User: The target is a GntR family DNA-binding transcriptional regulator from Desulfofustis glycolicus.

Target sequence: MRQVAYDWLKKQIITLDFPMGSCLVENTLCRDLGMGRTPIREALQQLAAEGLVTILPRKGIFVSNINFTDFENLIEVRIMLETHVVRRLARNRMLVGGVDPDRLEQIRALFDNVAELVEAGDIDALLVIERKFHQGLVALLNNPLLDDLAEHIFDLVTRTWYLSFKNRTKQDLAETLQENLDVFEKVCQGDAQAAEDAIVEHVMNFRSKVFHQPNVHYYHHP

Starting minibinder: VRAYLYKDGTLIIQLDDDDDEEFVFDYSDLFRKHSPNTEDFWRELALDLFFFLLLNGADDFTVSFDDDDPVDVEIVFDDGDLYIYFD

Here is the predicted structure of the unmutated complex.
Amino acid sequence: MRQVAYDWLKKQIITLDFPMGSCLVENTLCRDLGMGRTPIREALQQLAAEGLVTILPRKGIFVSNINFTDFENLIEVRIMLETHVVRRLARNRMLVGGVDPDRLEQIRALFDNVAELVEAGDIDALLVIERKFHQGLVALLNNPLLDDLAEHIFDLVTRTWYLSFKNRTKQDLAETLQENLDVFEKVCQGDAQAAEDAIVEHVMNFRSKVFHQPNVHYYHHP
Amino acid sequence: VRAYLYKDGTLIIQLDDDDDEEFVFDYSDLFRKHSPNTEDFWRELALDLFFFLLLNGADDFTVSFDDDDPVDVEIVFDDGDLYIYFD
């Protein structure tokens, strides 16, 4: 019951079906999910502990914001996590019993229809590919603790991925998905340094597409 | 876009003609970090709201802060720069 409520609520939050800053009304959620108050309250408390909702005493429960400081912190963590992942995978590619070829092909197959999806402007499908690519690379290391940490980070990142794809040209979208494929190819070649360099460039390109630190101008009336 | 900032740190944002949608954020920590009549306070608030504005297709908003004297602060994102106008 709580897990079903949690999974459903998390999906609405990370896909922006529930917008940042919107109010989550307990009675409405109970009615919409056909559940009692206890599993809904427990799911909301778990989401609050994970930073996806904010509980304001006497004011209500709200979908958490992603602020600029949080975004910059997420970029730093992504670089730390994803460089480790691609470096380890590139090295494991060279080991006996290294990376399962069928699982590698599943990741490559994510890109089979990217050109058609870009031409159709199917942002939602492209975002699914983006997330599946990054999570898929982590899963190849077969480390359940790393899987859990990565899932949490990518849950927080998913809303910024929507922002980075919104209002982009088809050329920009195609280039972004090509960056993922370039990272993947360097992992498959077993070139750990090249894979690390490619994922850093990919994450920094993502950062620049979402936001550059602005110059700030102040105007005071005399 | 119109926002209302309260002394307890609550920020309420109303998108134009949609009376059903209020968006609520907690900035109580910012009040502990900066005085609201400083440039650092308003810069940090503006940057924290950048992603919300981008998502909703807005590039400016006015914040009404009703302390002892009511003030409006206009915040504008334009061509990669941030402009903050104090009345």

Advisor: All structures and binding outcomes here are computed predictions, not measurements.

User: The first step is Phe25Asn + Asp48Glu + Phe50Tyr. On the target, Phe25 touches Met20, Gly21 and Asn65, Asp48 meets Asn65 and Asn67, and Phe50 rests on Phe211. Can I order this without losing binding?

Advisor: No, predicted binding drops sharply. Glu48 hydrogen-bonds to target Phe68 and Thr69, and Tyr50 to target His212, but Asn25 keeps only Asn65 of its partners. The new polar contacts probably cannot replace lost nonpolar packing. The start remains the reference, the best design so far, on which each step builds.

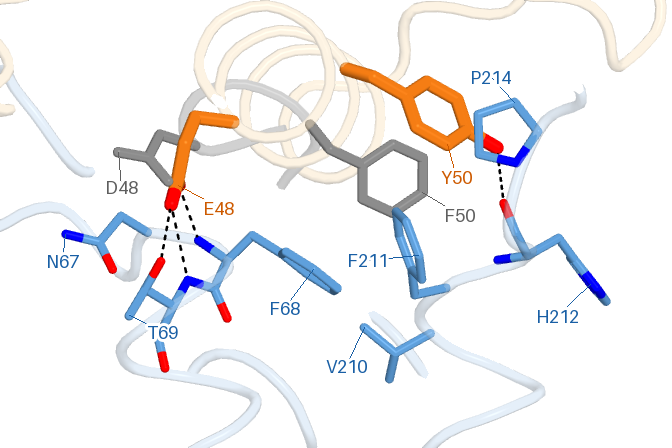
Asp48Glu and Phe50Tyr, old side chains gray and new ones orange, with target Phe68, Thr69, Phe211 and His212 in blue. Each close-up shows one of several predicted models, with close polar atoms joined by dashes; the description keeps to bonds found in a majority of the models.

User: Does Glu39Val + Leu55Met + Tyr85Trp hold on more tightly? Glu39 contacts target Tyr218 and His220, Leu55 target Leu16, Met20, Leu163 and Lys166, and Tyr85 target Tyr219.

Advisor: Seemingly not; its modelled grip loosens. The packing survives and Trp85 adds target His221, but hydrogen bonds to target His220 and Lys166 disappear, which may explain the decline.

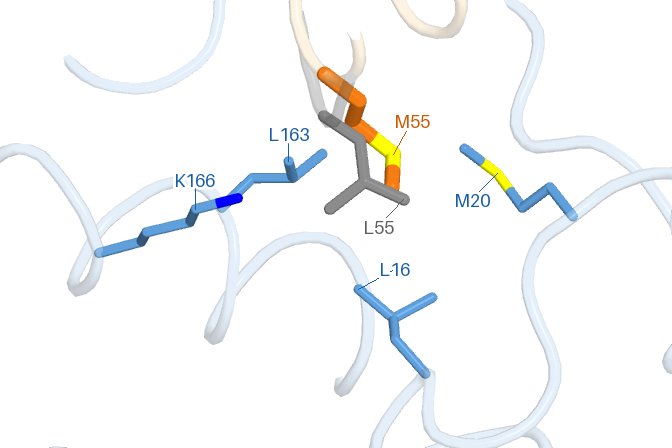
Leu55Met with target Leu16, Met20, Leu163 and Lys166.

User: In Phe25Tyr + Leu82Val, Phe25 starts against target Met20, Gly21 and Asn65, and Leu82 against target Pro214 and Val216. Is binding preserved, improved or reduced?

Advisor: Reduced, in the prediction. Both positions keep their partners, and Tyr25 adds a hydrogen bond to the backbone of target Met20, so the contacts do not explain the loss.

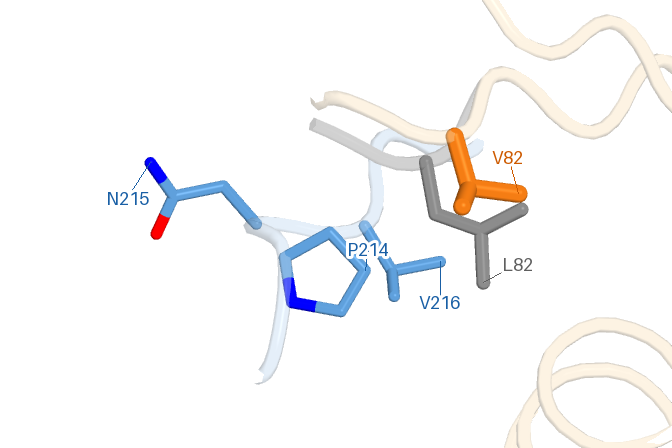
Leu82Val with target Pro214, Asn215 and Val216.

User: Does the binder attach better after Phe25Tyr + Phe52Trp + Phe77Leu? Phe25 and Phe52 both lean on target Met20, while Phe77 has no lasting target contact.

Advisor: No, it is predicted to attach less well. Tyr25 bonds to the target backbone at Met20 and Gly21, Trp52 only grazes the target, and Leu77 stays clear. Binder Leu47 and Phe51 lose some packing, so the mutations may unsettle their helix.

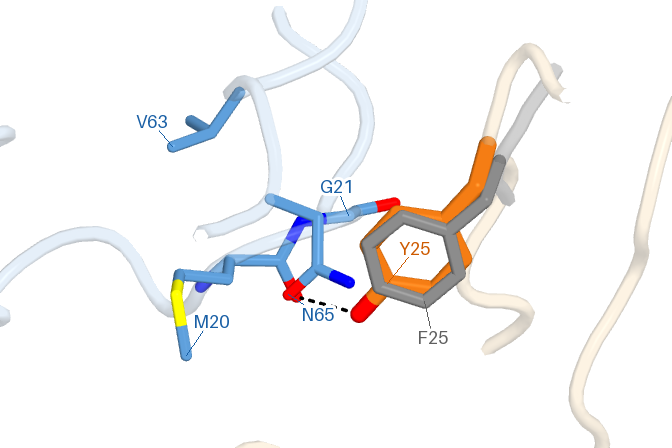
Phe25Tyr with target Met20, Gly21 and Asn65.

User: Choose beneficial, detrimental or neutral for Leu54Ala + Asp81Glu. Helix residue Leu54 touches target Leu163, and strand residue Asp81 lies against target His217 and hydrogen-bonds to it.

Advisor: Beneficial, as computed, and this becomes the reference. Ala54 just brushes target Leu163 and Lys166, while Glu81 keeps the hydrogen bond. The contacts offer no clear reason for the gain.

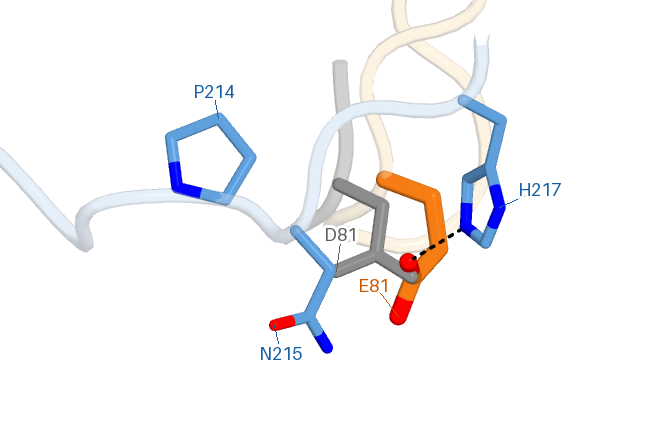
Asp81Glu with target Pro214, Asn215 and His217.

User: Next is Phe23Tyr + Leu47Tyr + Asp87Tyr. Phe23 covers target Pro19, Gly21 and Ser22, Leu47 meets target Phe211 and Pro214, and Asp87 skims target His221. Is it safe to order?

Advisor: Yes, binding is expected to improve, making this the new reference. Tyr23 keeps the same partners, Tyr47 adds target Phe68 and a hydrogen bond to target Gln213, and Tyr87 settles against target His221. Broader aromatic packing plausibly helps, though no mutation can be credited alone.

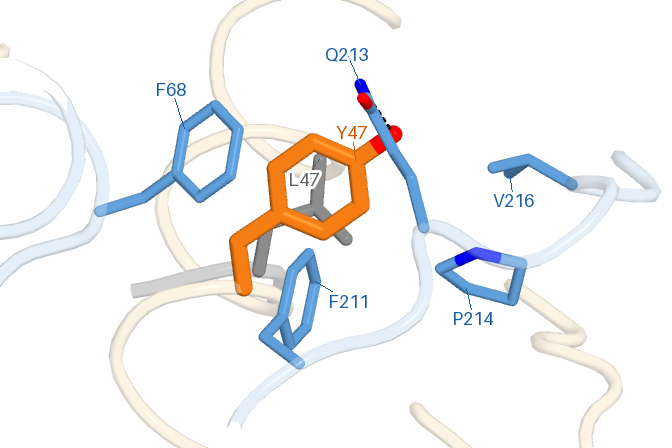
Leu47Tyr with target Phe68, Phe211, Gln213 and Pro214.

User: Does Glu39Tyr + Phe50Met grip more tightly? Glu39 touches target Tyr218 and hydrogen-bonds to target His220, and Phe50 sits on target Phe211.

Advisor: Seemingly yes, by the prediction, and both mutations join the reference. Tyr39 keeps both interactions, and Met50 extends to target Pro214 as well. A ring may cover target Tyr218 better, and flexible methionine may fit more easily beside binder Tyr47.

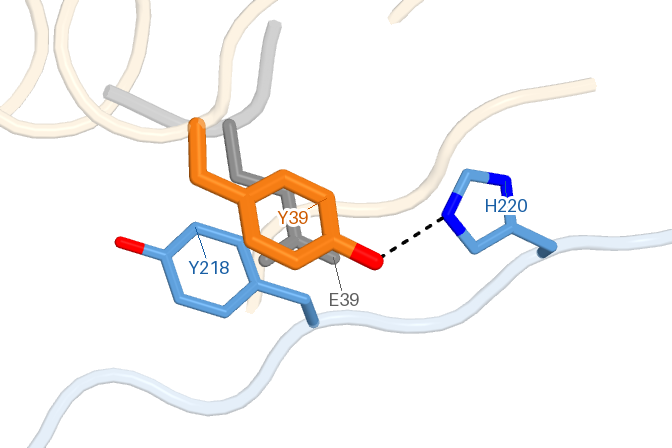
Glu39Tyr with target Tyr218 and His220.

User: Is binding preserved, improved or reduced following Lys33Arg + Arg43Lys? Lys33 hardly reaches target Thr69, and Arg43 lies against target Val216.

Advisor: Predicted binding is reduced. Arg33 makes no stable target contact, while Lys43 still meets target Val216. Such small contact changes leave the cause unclear.

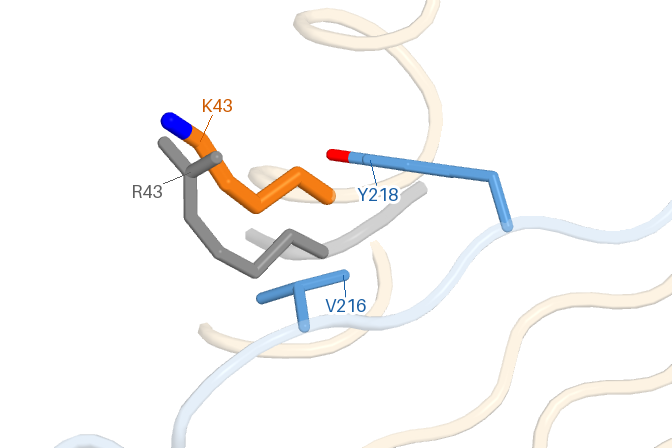
Arg43Lys with target Val216 and Tyr218.

User: Take Asp26Asn + Phe51Asn + Phe77Leu. Asp26 touches target Leu56, Phe77 now touches target Pro214, and Phe51 nestles among target Asn67, Phe68, Phe71, Leu163, Val210 and Phe211. Does the binder attach better?

Advisor: No, it attaches far less well in the model. Asn26 adds target Thr54, but Leu77 leaves the interface. Asn51 bonds to the backbone of target Val210 yet loses target Phe68 and Phe71, while binder Tyr47 and Met50 part from target Phe211. A small amide probably suits this oily pocket poorly, although the other mutations may contribute.

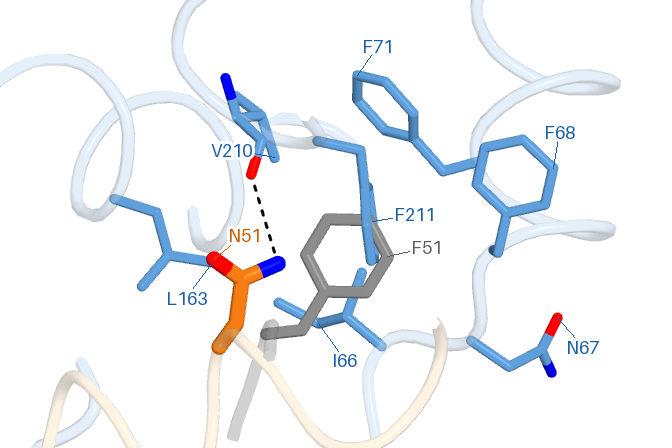
Phe51Asn with target Phe68, Phe71, Leu163, Val210 and Phe211.

User: Is Tyr23Ser + Tyr39Ala + Tyr83Phe beneficial, detrimental or neutral? Tyr23 contacts target Pro19 and Gly21, Tyr39 target Tyr218 and His220, and Tyr83 target His217.

Advisor: Detrimental, as predicted. Phe83 gains target Tyr219, but Ser23 loses target Pro19, and Ala39 gives up the bond to target His220. The small side chains likely lack the reach of the rings they replace.

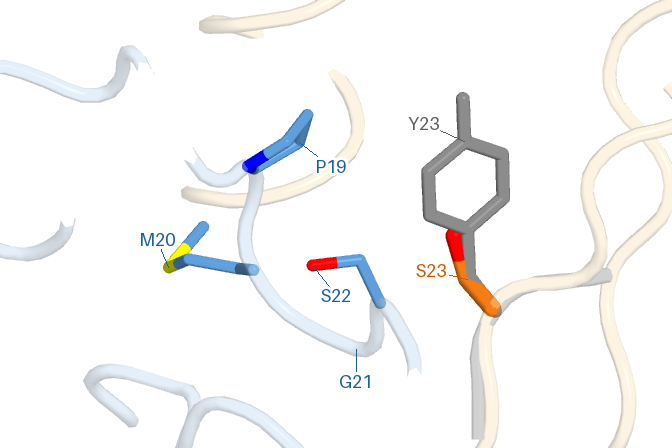
Tyr23Ser with target Pro19, Gly21 and Ser22.

User: Can I order Thr10Ile + Lys33Arg + Ala58Ile without sacrificing binding? Thr10 hydrogen-bonds to target Lys59, Lys33 grazes target Thr69, and loop residue Ala58 has no regular target partner.

Advisor: Yes, predicted binding holds steady, though the reference stays unchanged. Ile10 packs against target Leu56 and Lys59, perhaps offsetting the lost hydrogen bond. Arg33 and Ile58 make little or no target contact.

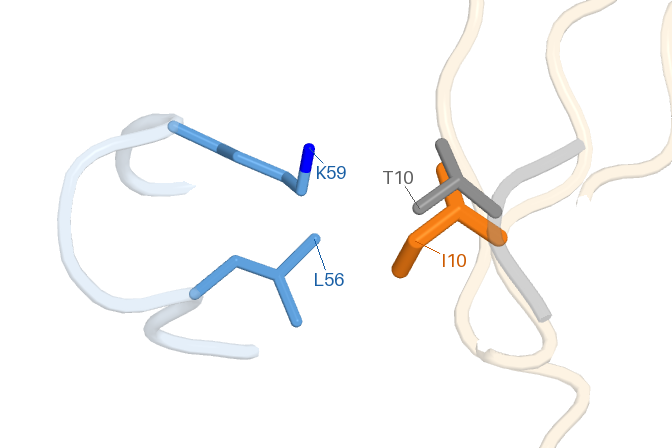
Thr10Ile with target Leu56 and Lys59.

User: Does Phe51Met + Tyr85Met hold on more tightly? Phe51 occupies the target pocket around Phe71, and Tyr85 rests on target Tyr219.

Advisor: Seemingly not; the computed grip stays similar, and the reference stands. Met51 touches target Ile66, Phe68, Phe71, Leu163 and Phe211, and Met85 retains target Tyr219. Nonpolar bulk appears to matter more here than a ring.

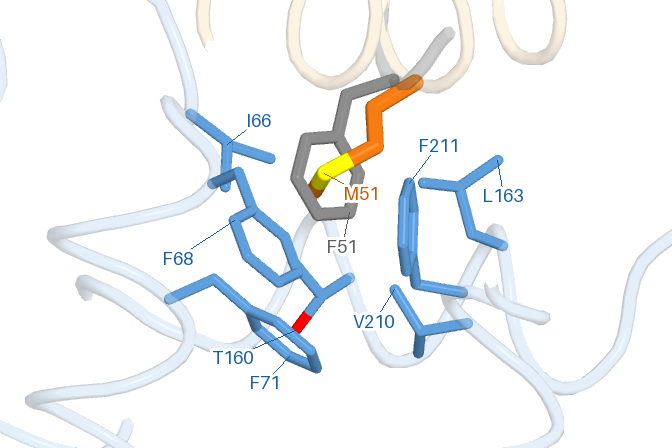
Phe51Met with target Ile66, Phe68, Phe71, Leu163 and Phe211.

User: What about Ala46Gly + Phe77Leu: preserved, improved or reduced? Ala46 has no persistent target contact, and Phe77 touches target Pro214.

Advisor: Greatly reduced, the prediction says. Neither new residue engages the target. Glycine may loosen the binding helix, and leucine may support it less well. All three variants with Phe77Leu fare worse, but none isolates it.

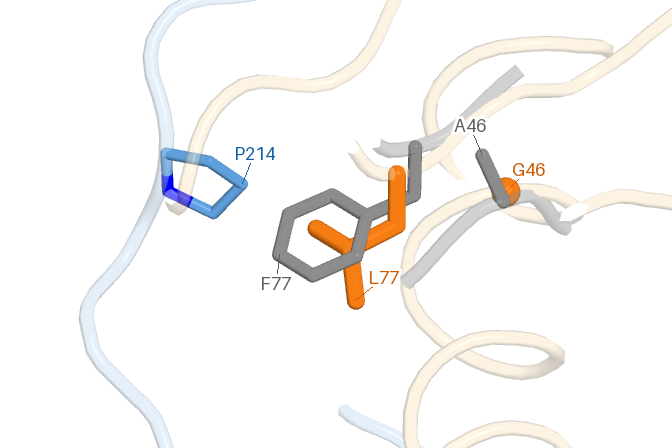
Phe77Leu and Ala46Gly with target Pro214.

User: After Arg43Ala + Ile84Leu, is attachment better than before? Arg43 touches target Val216, and Ile84 touches target Val216 and Tyr218 while pairing with the target backbone.

Advisor: No, modelled attachment is weaker. Leu84 keeps those contacts, whereas Ala43 loses its partner and only skims target Tyr218. Shortening residue 43 may be the cost, though leucine also tends to suit strands less than isoleucine does.

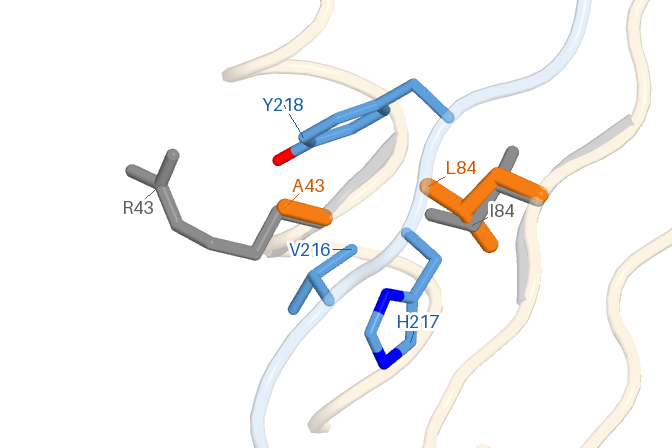
Ile84Leu and Arg43Ala with target Val216, His217 and Tyr218.

User: Label Tyr39Glu + Arg43Lys + Glu81Asp beneficial, detrimental or neutral. Tyr39 contacts target Tyr218 and His220, Arg43 target Val216, and Glu81 target Asn215 and His217.

Advisor: Detrimental, as computed. All three keep their partners, but binder Tyr47 loses target Phe211 and its bond to Gln213, and binder Met50 loses target Pro214. The harm may be indirect, through the seating of the helix.

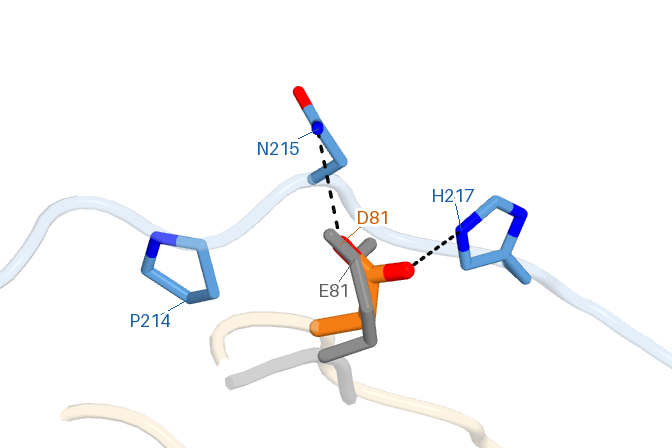
Glu81Asp with target Pro214, Asn215 and His217.

User: Which design is best overall?

Advisor: The reference carrying Phe23Tyr + Glu39Tyr + Leu47Tyr + Phe50Met + Leu54Ala + Asp81Glu + Asp87Tyr. It is predicted to bind far better than the start, with a confidently modelled interface.

Its sequence: VRAYLYKDGTLIIQLDDDDDEEYVFDYSDLFRKHSPNTYDFWRELAYDLMFFLALNGADDFTVSFDDDDPVDVEIVFDDGELYIYFY

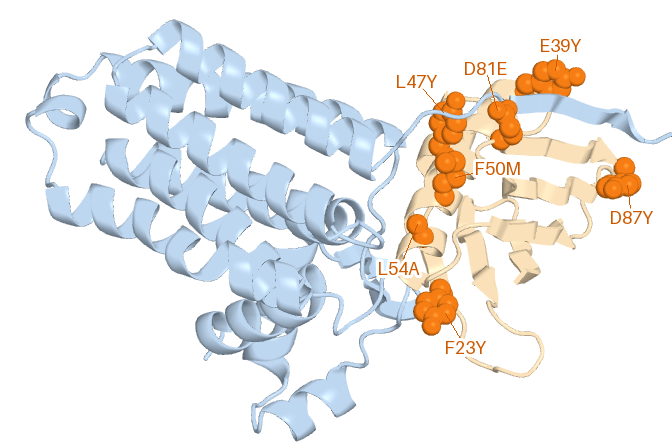
The final complex, target pale blue and binder pale orange, with side chains that differ from the start as orange spheres.

User: What does this target want from a binder?

Advisor: The predictions favor a helix presenting large, mostly nonpolar side chains to target Phe68, Phe71, Leu163, Phe211 and Pro214: tyrosine at 47, methionine at 50, phenylalanine or methionine at 51, and leucine at 55, with alanine sufficient at 54.

They also favor backbone pairing at two sites. Binder residues 82, 84 and 86 pair with the target stretch from Asn215 to His221, flanked by binder Tyr39, Arg43, Glu81 and Tyr87. Binder Val24 pairs with target Gly21, between the binder's Tyr23 and Phe25 rings.

The predictions disfavor small polar residues at binder positions 23, 25 and 51, tyrosine at 25, short nonpolar residues at 39, glycine at 46, leucine at 77, and lysine or alanine at 43. These preferences are inferred from combined mutations, but extra hydrogen bonds repeatedly fail to rescue designs that lose nonpolar packing.